The target is a DUF402 domain-containing protein.

Target sequence: PPHPFGHIPGRAGTDGVGSSVLQLYRAGDAHSVWAFFRRGRLDHWYINFERPYRRGDTYFDTDDHGLDIVLRDGEWQWKDLDDVAGQVDSGRLTPAEADMVWAEAERVASALDRGDCWWLSRWQGWSPELRYSHRIVFGPS

Starting minibinder sequence: QLPDYFAMPIDFKDGKNVRFEIDDEEVKYLKKLIERAKEKGNKEALKALEEILKIAEKEGSVTAKQAMKLFRAIQSVVSQ

Folding the sequences together gives this model.
Amino acid sequence: PPHPFGHIPGRAGTDGVGSSVLQLYRAGDAHSVWAFFRRGRLDHWYINFERPYRRGDTYFDTDDHGLDIVLRDGEWQWKDLDDVAGQVDSGRLTPAEADMVWAEAERVASALDRGDCWWLSRWQGWSPELRYSHRIVFGPS
Amino acid sequence: QLPDYFAMPIDFKDGKNVRFEIDDEEVKYLKKLIERAKEKGNKEALKALEEILKIAEKEGSVTAKQAMKLFRAIQSVVSQ
Repeated sequence: PPHPFGHIPGRAGTDGVGSSVLQLYRAGDAHSVWAFFRRGRLDHWYINFERPYRRGDTYFDTDDHGLDIVLRDGEWQWKDLDDVAGQVDSGRLTPAEADMVWAEAERVASALDRGDCWWLSRWQGWSPELRYSHRIVFGPS
Repeated sequence: QLPDYFAMPIDFKDGKNVRFEIDDEEVKYLKKLIERAKEKGNKEALKALEEILKIAEKEGSVTAKQAMKLFRAIQSVVSQ
């Protein structure tokens, strides 16, 4: 699909009204952080773990996301644990790439346990408002 | 300081034709990225960043595809 956001992981059911997503990316990380809102209230965080960049990649969402963390009500859990091994078995990931995915995932899980995730200081209290929707915000973290 | 994060808040009531506004503060950071790409000789990132700068200055917004191109360029520049 031409839109990188045509497929939104972790979304269960939709009413279309009052649904918003905050998508956060930090250069140098092998994960992205998505916050899902329903009726203006934070429902959960979804952390996507991406394969390492390969020369020639053109889209952010051109690869399969086989491993995710869901953070809800202050507690986190793995999602789709088997997908990384399946991607190695099918040849979509090398074993070295799979190791890098797990290393990043373990680093984020550790940060979640410590409560020091990079996105929390700026975005923990964020809520959807019209003036922030459909706007790119970037700068130093 | 070089920018190192990228946020895209989306309200899905507007559907597929979302354009992302880029205001003056983000243009300021885009220019810093351009200077770093020039400094490091990163011609591919430089070309992408200059294209996005022109669109931002002309239209004030970018498509989702252009936003991802921008993010890829940021990743390239920051990783140097």

Every structure and every effect on binding described here comes from computation, and none from measurement.

## Step 1: Binder positions 6 and 29

Q: Is F6Y/Y29G a gain-of-affinity pair of substitutions?

A: No, predicted affinity falls sharply, and the starting design remains the incumbent. Binder Phe6 lies against target Tyr25, Ile136 and Phe138, and binder Tyr29 meets that same Phe138 from the first helix. The variant cannot be placed reliably. A hydroxyl may suit this greasy patch poorly, while glycine removes a ring and may loosen the helix.

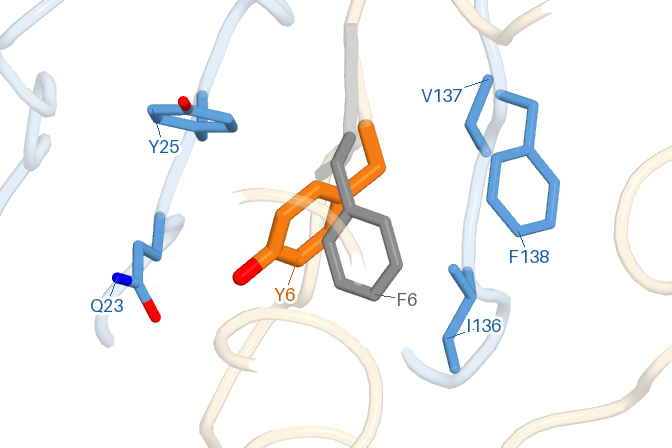
F6Y is shown with the old side chain in gray, the new one in orange, and target residues including Tyr25, Ile136 and Phe138 in blue. Throughout, dashed lines are the polar contacts of just the one model drawn; the text goes by what most predictions agree on, which may be fewer bonds.

## Step 2: Binder positions 10, 65 and 67

Q: Give me a call on I10D/K65E/A67E: keep, cut, or indifferent?

A: Cut; computed binding is far worse. Binder Ile10 pairs its backbone with target Val21. In the binder's third helix, Lys65 has no lasting contact and Ala67 only grazes target Ile136. No dependable complex emerges with the new acidic side chains, possibly because charges replacing isoleucine and alanine are costly to bury.

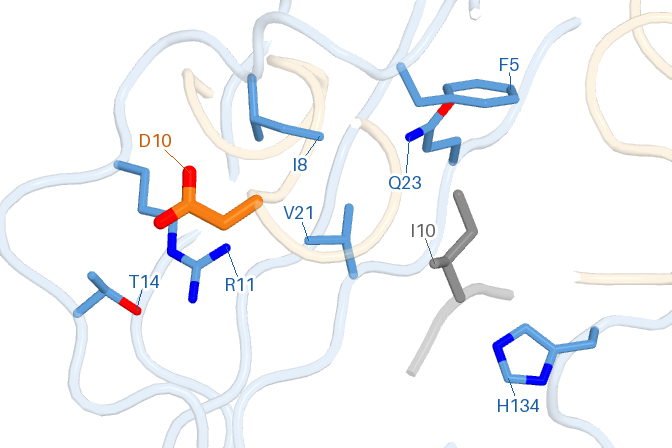
I10D is overlaid on the earlier design's pose, near target Phe5, Val21 and Gln23.

## Step 3: Binder positions 2, 7 and 26

Q: Following L2V/A7I/E26P, how does the binder compare with the incumbent?

A: It is predicted to bind much worse, and its placement becomes uncertain. Binder Leu2 only brushes target Pro140, but binder Ala7 sits against target Trp123, and binder Glu26 against target Ile136, Val137 and Phe138. Isoleucine may crowd the alanine's space, and proline may distort the first helix.

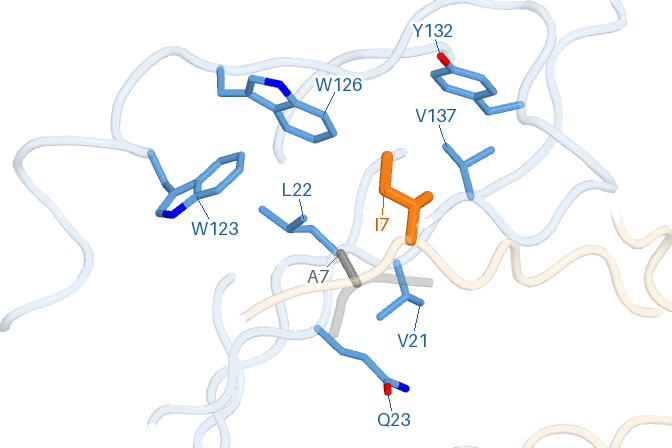
A7I is shown among target Leu22, Trp123, Trp126 and Val137.

## Step 4: Binder positions 26 and 71

Q: Does E26P/F71L help or hurt?

A: It hurts predicted binding and leaves no clear bound arrangement. Proline again replaces the binder glutamate lying along target Ile136 to Phe138, while leucine removes the binder ring that rests on target Tyr25. Proline lacks the amide hydrogen used in helical bonding, which makes it a suspect, but the lost aromatic contact could also matter.

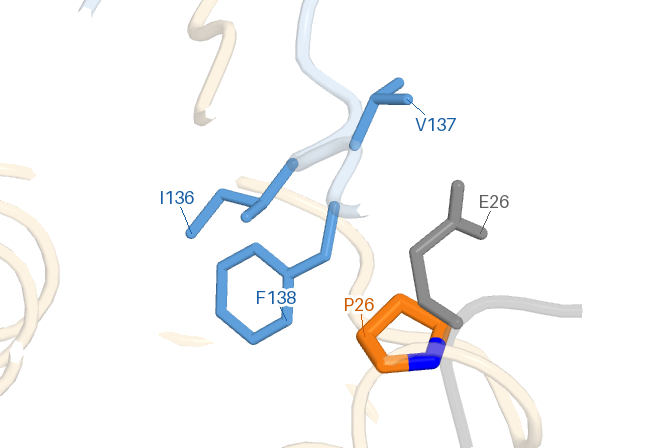
E26P is shown beside target Ile136, Val137 and Phe138.

## Step 5: Binder positions 9 and 75

Q: Can you tell me how binding shifts, if at all, with P9E/Q75K?

A: It shifts downward in the prediction. Binder Pro9 nestles among target Leu22, Trp126, Tyr132 and Ser133, and binder Gln75 touches target Ala27. Both substitutions bring charge to largely nonpolar surfaces. That is a plausible cost, although the new complex is too uncertain to inspect.

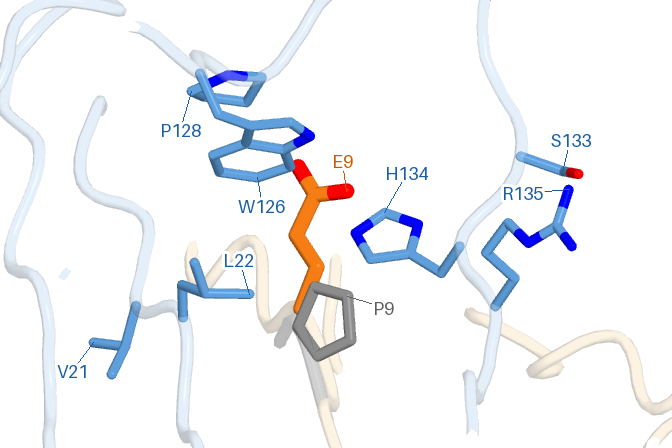
P9E is shown with target Leu22, Trp126, Ser133 and His134.

## Step 6: Binder position 1

Q: How would Q1N change the binder's engagement with the target?

A: It leaves modelled engagement about the same, so it is not carried forward. Binder Gln1 has no stable partner, whereas Asn1 rests on target Pro140. Elsewhere, binder Glu26 loses its packing against target Ile136. Exchanging similar amides at the end of the chain appears to matter little.

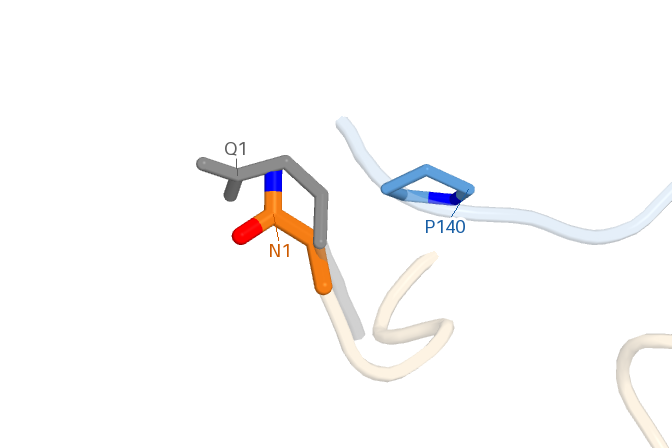
Q1N is shown next to target Pro140.

## Step 7: Binder positions 8 and 30

Q: Does M8I/L30W bring a gain in affinity?

A: No, it reduces predicted affinity, and the binder finds no trustworthy position. Binder Met8 pairs its backbone with target Gln23 and reaches target Phe5 and Tyr25, while binder Leu30 just skims target Phe138. The branched isoleucine may lack methionine's reach, or tryptophan may be too bulky for its place in the first helix.

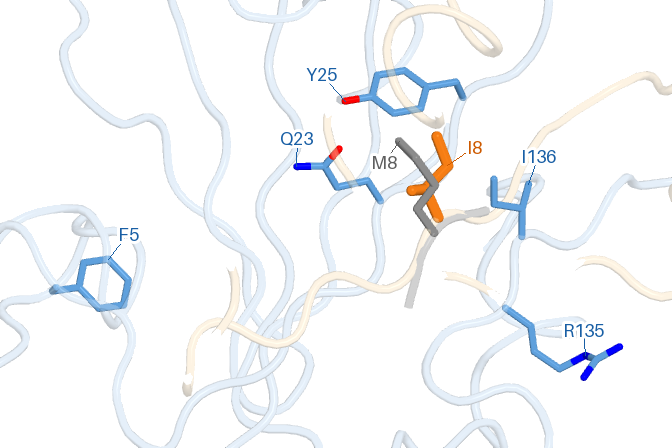
M8I is shown near target Phe5, Gln23 and Tyr25.

## Step 8: Binder positions 3 and 71

Q: What is your call on P3S/F71V: keep, cut, or indifferent?

A: Cut; predicted binding drops steeply. Binder Pro3 leans on target Phe138, and binder Phe71 on target Tyr25. Serine is more polar and flexible than proline, and valine is much shorter than phenylalanine, so both contacts may suffer. The variant's docking is too doubtful to confirm either loss.

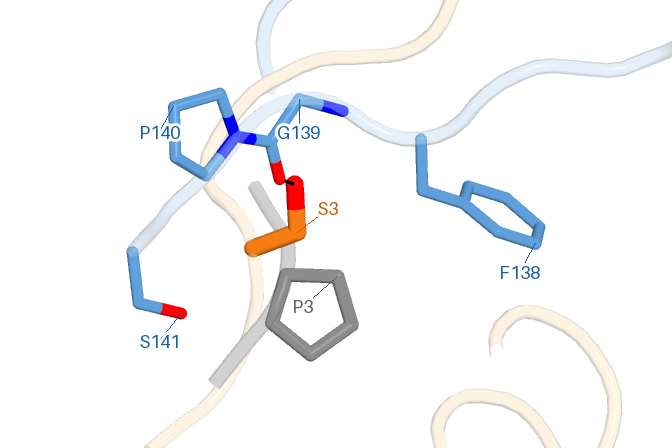
P3S is shown alongside target Phe138, Gly139 and Pro140.

## Step 9: Binder positions 9 and 11

Q: After P9I/D11G, how does the binder compare with the incumbent?

A: It is predicted to bind better and becomes the new incumbent. Binder Ile9 keeps proline's contacts with target Trp126 and Tyr132, gives up Leu22 and Ser133, and pairs its backbone with target Arg135 instead of His134. Binder Gly11 retains aspartate's backbone hydrogen bond to target His134, and binder Ile10 gains packing against target Gln23.

Isoleucine favors strands and supplies the amide hydrogen that proline lacks, while glycine may relax the adjoining loop. Either could account for the gain.

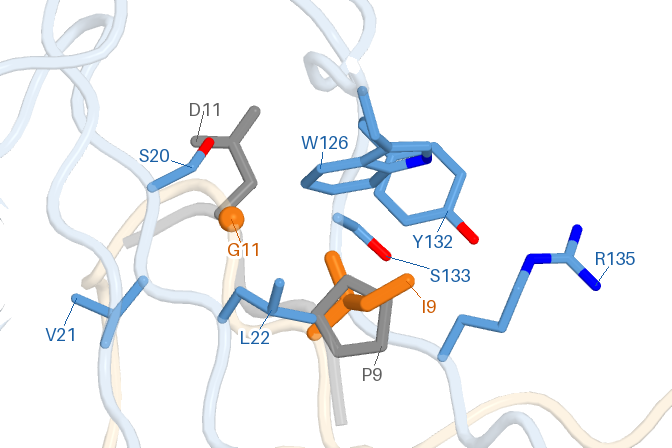
P9I/D11G is shown with target Trp126, Tyr132 and Arg135.

## Step 10: Binder positions 6 and 19

Q: Does F6H/R19K help or hurt?

A: It hurts computed binding and is set aside. Binder His6 keeps phenylalanine's contacts with target Tyr25 and Phe138 but loses Ile136, and binder Ala7 loses its packing against target Val137. Binder Lys19, like the arginine before it, hardly reaches target His134. The smaller, more polar ring seems the likelier cause, though the pair does not isolate it.

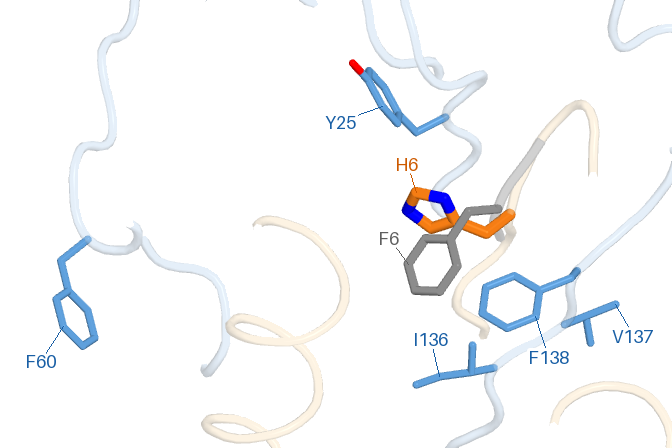
F6H is shown among target Tyr25, Ile136 and Phe138.

## Step 11: Binder position 11

Q: How does binding shift, if at all, with G11N?

A: Predicted binding stays about level, and the incumbent keeps its glycine. Binder Asn11 preserves the backbone bond to target His134 and adds hydrogen bonds to target Ser20 and the backbones of Glu129 and Tyr132. Among other changes, binder Tyr5 loses a hydrogen bond to target Trp123, and binder Ile9 parts from target Tyr132. Gains and losses may cancel, and exposed hydrogen bonds often merely replace bonds to water.

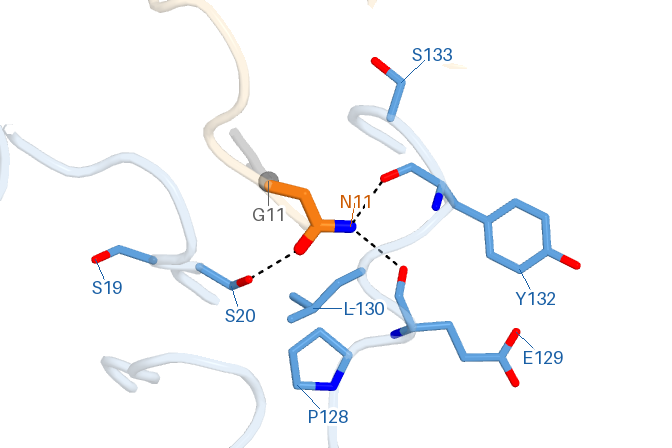
G11N is shown near target Ser20, Glu129 and Tyr132.

## Step 12: Binder positions 12, 18 and 21

Q: How would F12M/V18M/E21I change engagement with the target?

A: It strengthens predicted engagement, and all three substitutions join the incumbent. In the binder's loop, Phe12 rests on target Gly16 and Val17, which Met12 only skims. Binder Met18 keeps valine's contact with target His134. Binder Ile21 gives up a salt bridge to target Arg135 but still lies against it, with backbone bonds to target His134 and Ile136 intact.

That salt bridge therefore looks dispensable. New packing of binder Ile10 on target Val21, and of binder Tyr29 on target Gly139 and Pro140, may help, but other contacts are lost and the source of the gain is unclear.

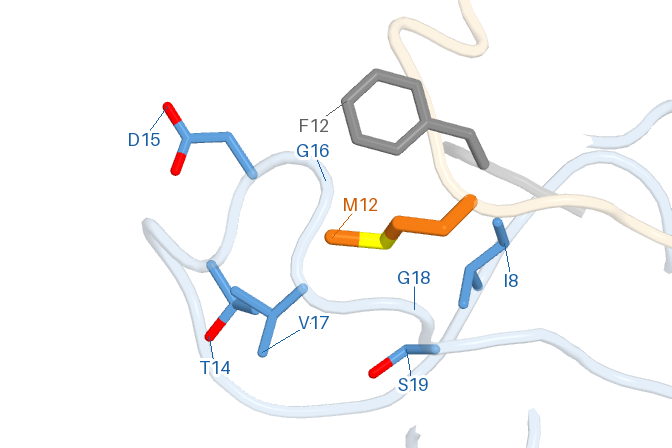
F12M is shown beside target Gly16, Val17, Gly18 and Ser19.

## Step 13: Binder positions 20 and 74

Q: Is F20M/I74K a gain-of-affinity change?

A: No, expected affinity is greatly reduced, with no reliable binding mode. Binder Phe20 covers target His134, Arg135 and Ile136, and binder Ile74 presses against target Phe138. Methionine may be a poor replacement for the broad ring, and lysine probably puts a charge into a hydrophobic cluster.

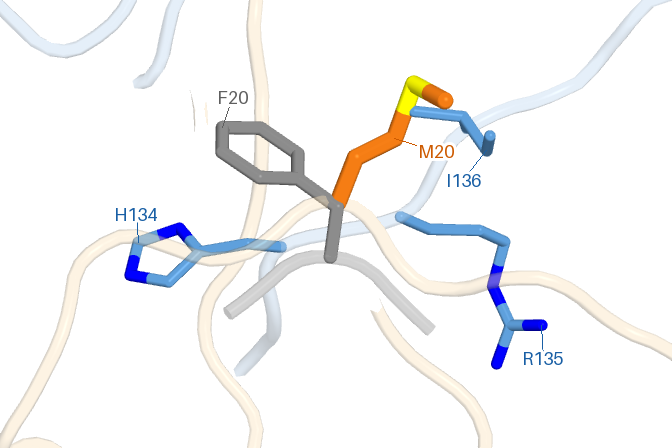
F20M is laid onto the earlier design's pose, with target His134, Arg135 and Ile136.

## Step 14: Binder position 6

Q: Give me a call on F6M: keep, cut, or indifferent?

A: Keep; predicted binding improves greatly, making this the incumbent. Binder Met6 retains the backbone bond to target Tyr25 and the packing against target Ile136 and Phe138, but drops phenylalanine's packing against that tyrosine. Nearby, binder Asp4 settles against target Arg26, Pro140 and Ser141, while binder Tyr29 leaves target Gly139.

Here one substitution earns the credit. A flexible, nonpolar side chain may let the strand seat better than a rigid ring does, without the polarity that histidine brings.

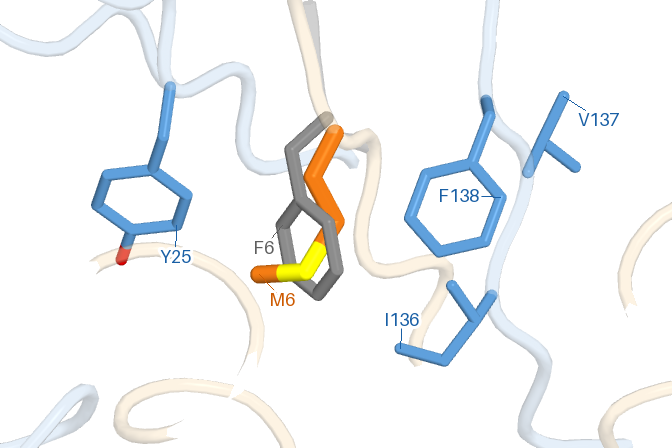
F6M is shown with target Tyr25, Ile136, Val137 and Phe138.

## Step 15: Binder positions 4, 6 and 12

Q: Following D4Y/M6W/M12Q, how does the binder stand against the incumbent?

A: It is computed to bind far worse, and its orientation is unresolved. Binder Asp4 hydrogen-bonds to target Ser141, an arrangement tyrosine is unlikely to reproduce. Tryptophan may overfill binder Met6's space beside target Ile136 and Phe138, and glutamine is more polar than binder Met12, which now lies on target Tyr132. These effects cannot be separated.

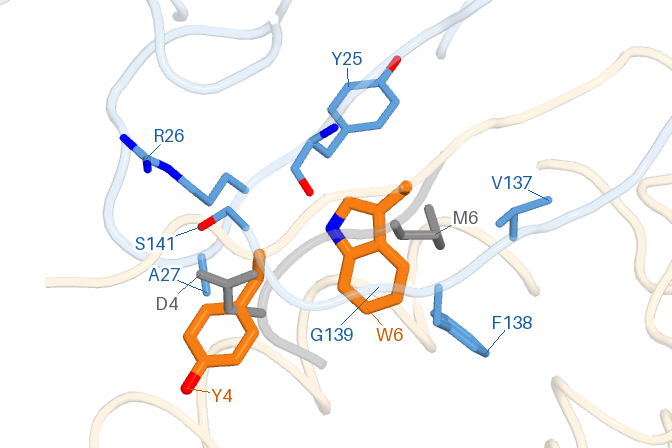
M6W and D4Y are superimposed on the earlier design's pose, near target Tyr25, Arg26, Phe138 and Ser141.

## Step 16: Binder positions 6 and 26

Q: Does M6K/E26K help or hurt?

A: It hurts badly in the prediction, which yields no convincing complex. Lysine is flexible like binder Met6, but would carry a charge toward target Ile136 and Phe138. The other lysine reverses the charge of binder Glu26 and probably forfeits its hydrogen bond to the backbone of target Phe138.

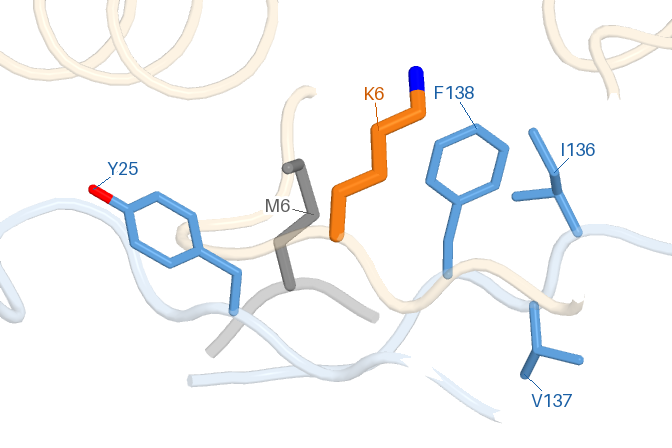
M6K is shown beside target Tyr25, Ile136 and Phe138.

## Step 17: Binder position 3

Q: Could you tell me which way binding shifts, if at all, with P3Q?

A: Predicted binding shifts far downward, so the proline stays. Binder Pro3 fits against target Phe138 and Gly139, whereas Gln3 makes only glancing contact with target Gly139 and Pro140. The binder moves on the target, and its Asp4 loses both packing and hydrogen bonds with target Ser141. Proline's compact ring likely provides a nonpolar contact and also positions the start of the strand.

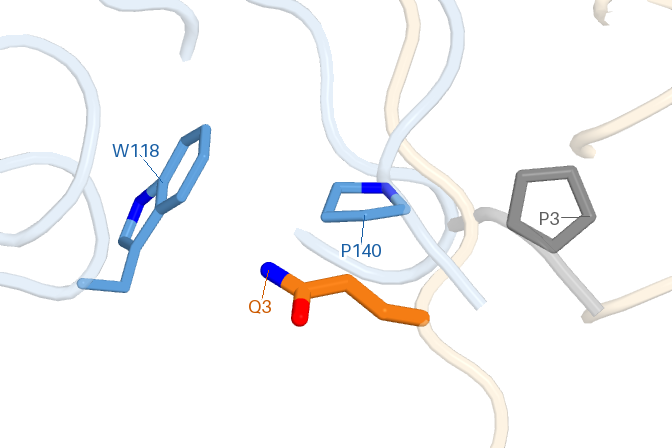
P3Q is shown with the old binder laid onto the new pose, near target Trp118 and Pro140.

## Step 18: Binder positions 6, 10 and 78

Q: What would M6Y/I10S/V78E do to engagement with the target?

A: It severely weakens modelled engagement and leaves the bound geometry in doubt. Binder Met6 meets target Ile136 and Phe138, binder Ile10 meets target Val21, Gln23 and Tyr59, and binder Val78 meets target Ala27. Each substitution adds polarity at a packing position, and tyrosine also brings back a rigid ring, so any of them could contribute.

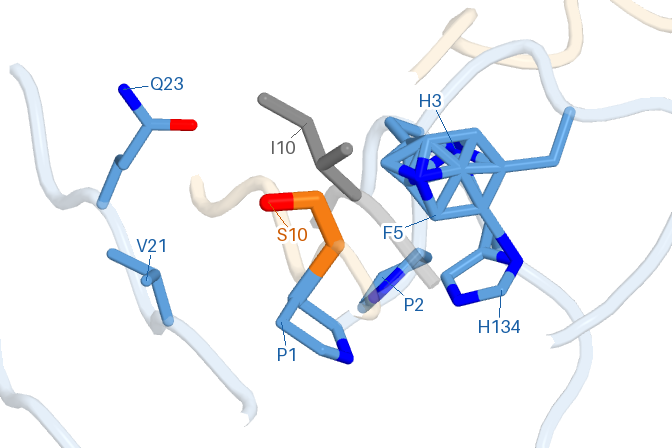
I10S is shown among target Phe5, Val21, Gln23 and His134.

## Step 19: Binder positions 8 and 12

Q: Does M8F/M12F give a gain in affinity?

A: No, predicted affinity is essentially unchanged, and the incumbent stands. Binder Phe8 keeps methionine's backbone bond to target Gln23 and contact with Tyr25, trading target Tyr59 for Ile136. Binder Phe12 pairs with target Ser19, where methionine engages target Tyr132 and His134. These rearrangements appear to balance out.

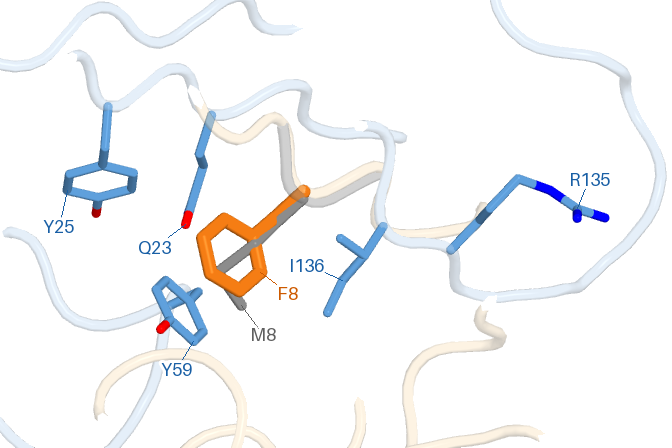
M8F is shown with target Gln23, Tyr25, Tyr59 and Ile136.

## The resulting design

The best design is the incumbent from step 14. It carries F6M/P9I/D11G/F12M/V18M/E21I and is predicted to bind far better than the start, with a confidently modelled interface.

Final sequence: QLPDYMAMIIGMKDGKNMRFIIDDEEVKYLKKLIERAKEKGNKEALKALEEILKIAEKEGSVTAKQAMKLFRAIQSVVSQ

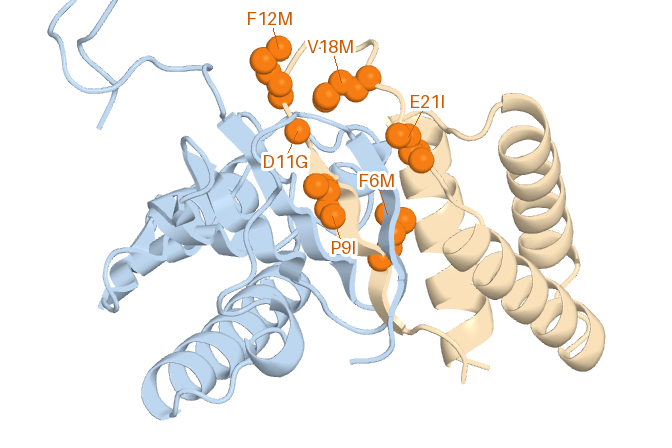
The whole final complex is shown with the target in pale blue, the binder in pale orange, and the side chains that differ from the start as orange spheres.

## What this target wants from a binder

The predictions favor a binder strand, positions 4 to 10, whose backbone pairs with two target segments, Val21 to Ala27 and Arg135 to Gly139. The clearest side-chain preferences in the binder are flexible, nonpolar Met6 against target Ile136 and Phe138, and Pro3 just ahead of the strand. Each is supported by a single substitution.

The remaining preferences rest on contacts and combined substitutions. Along the binder strand, they favor Asp4 for hydrogen bonding to target Ser141, aromatic Tyr5 and small Ala7 by target Trp123, and hydrophobic Ile9 and Ile10 by target Trp126 and Val21, respectively. Beyond it, they favor the rings of binder Phe20 on target His134 to Ile136 and binder Phe71 on target Tyr25, with binder Glu26, Tyr29 and Ile74 gathered around target Phe138. Binder positions 1, 8, 11 and 12 allow some variation.

The predictions argue against charge at nonpolar packing positions, rings at binder position 6, proline or glycine at the contact positions of the first helix, and smaller side chains at binder position 71. Added hydrogen bonds alone do not assure better predicted binding.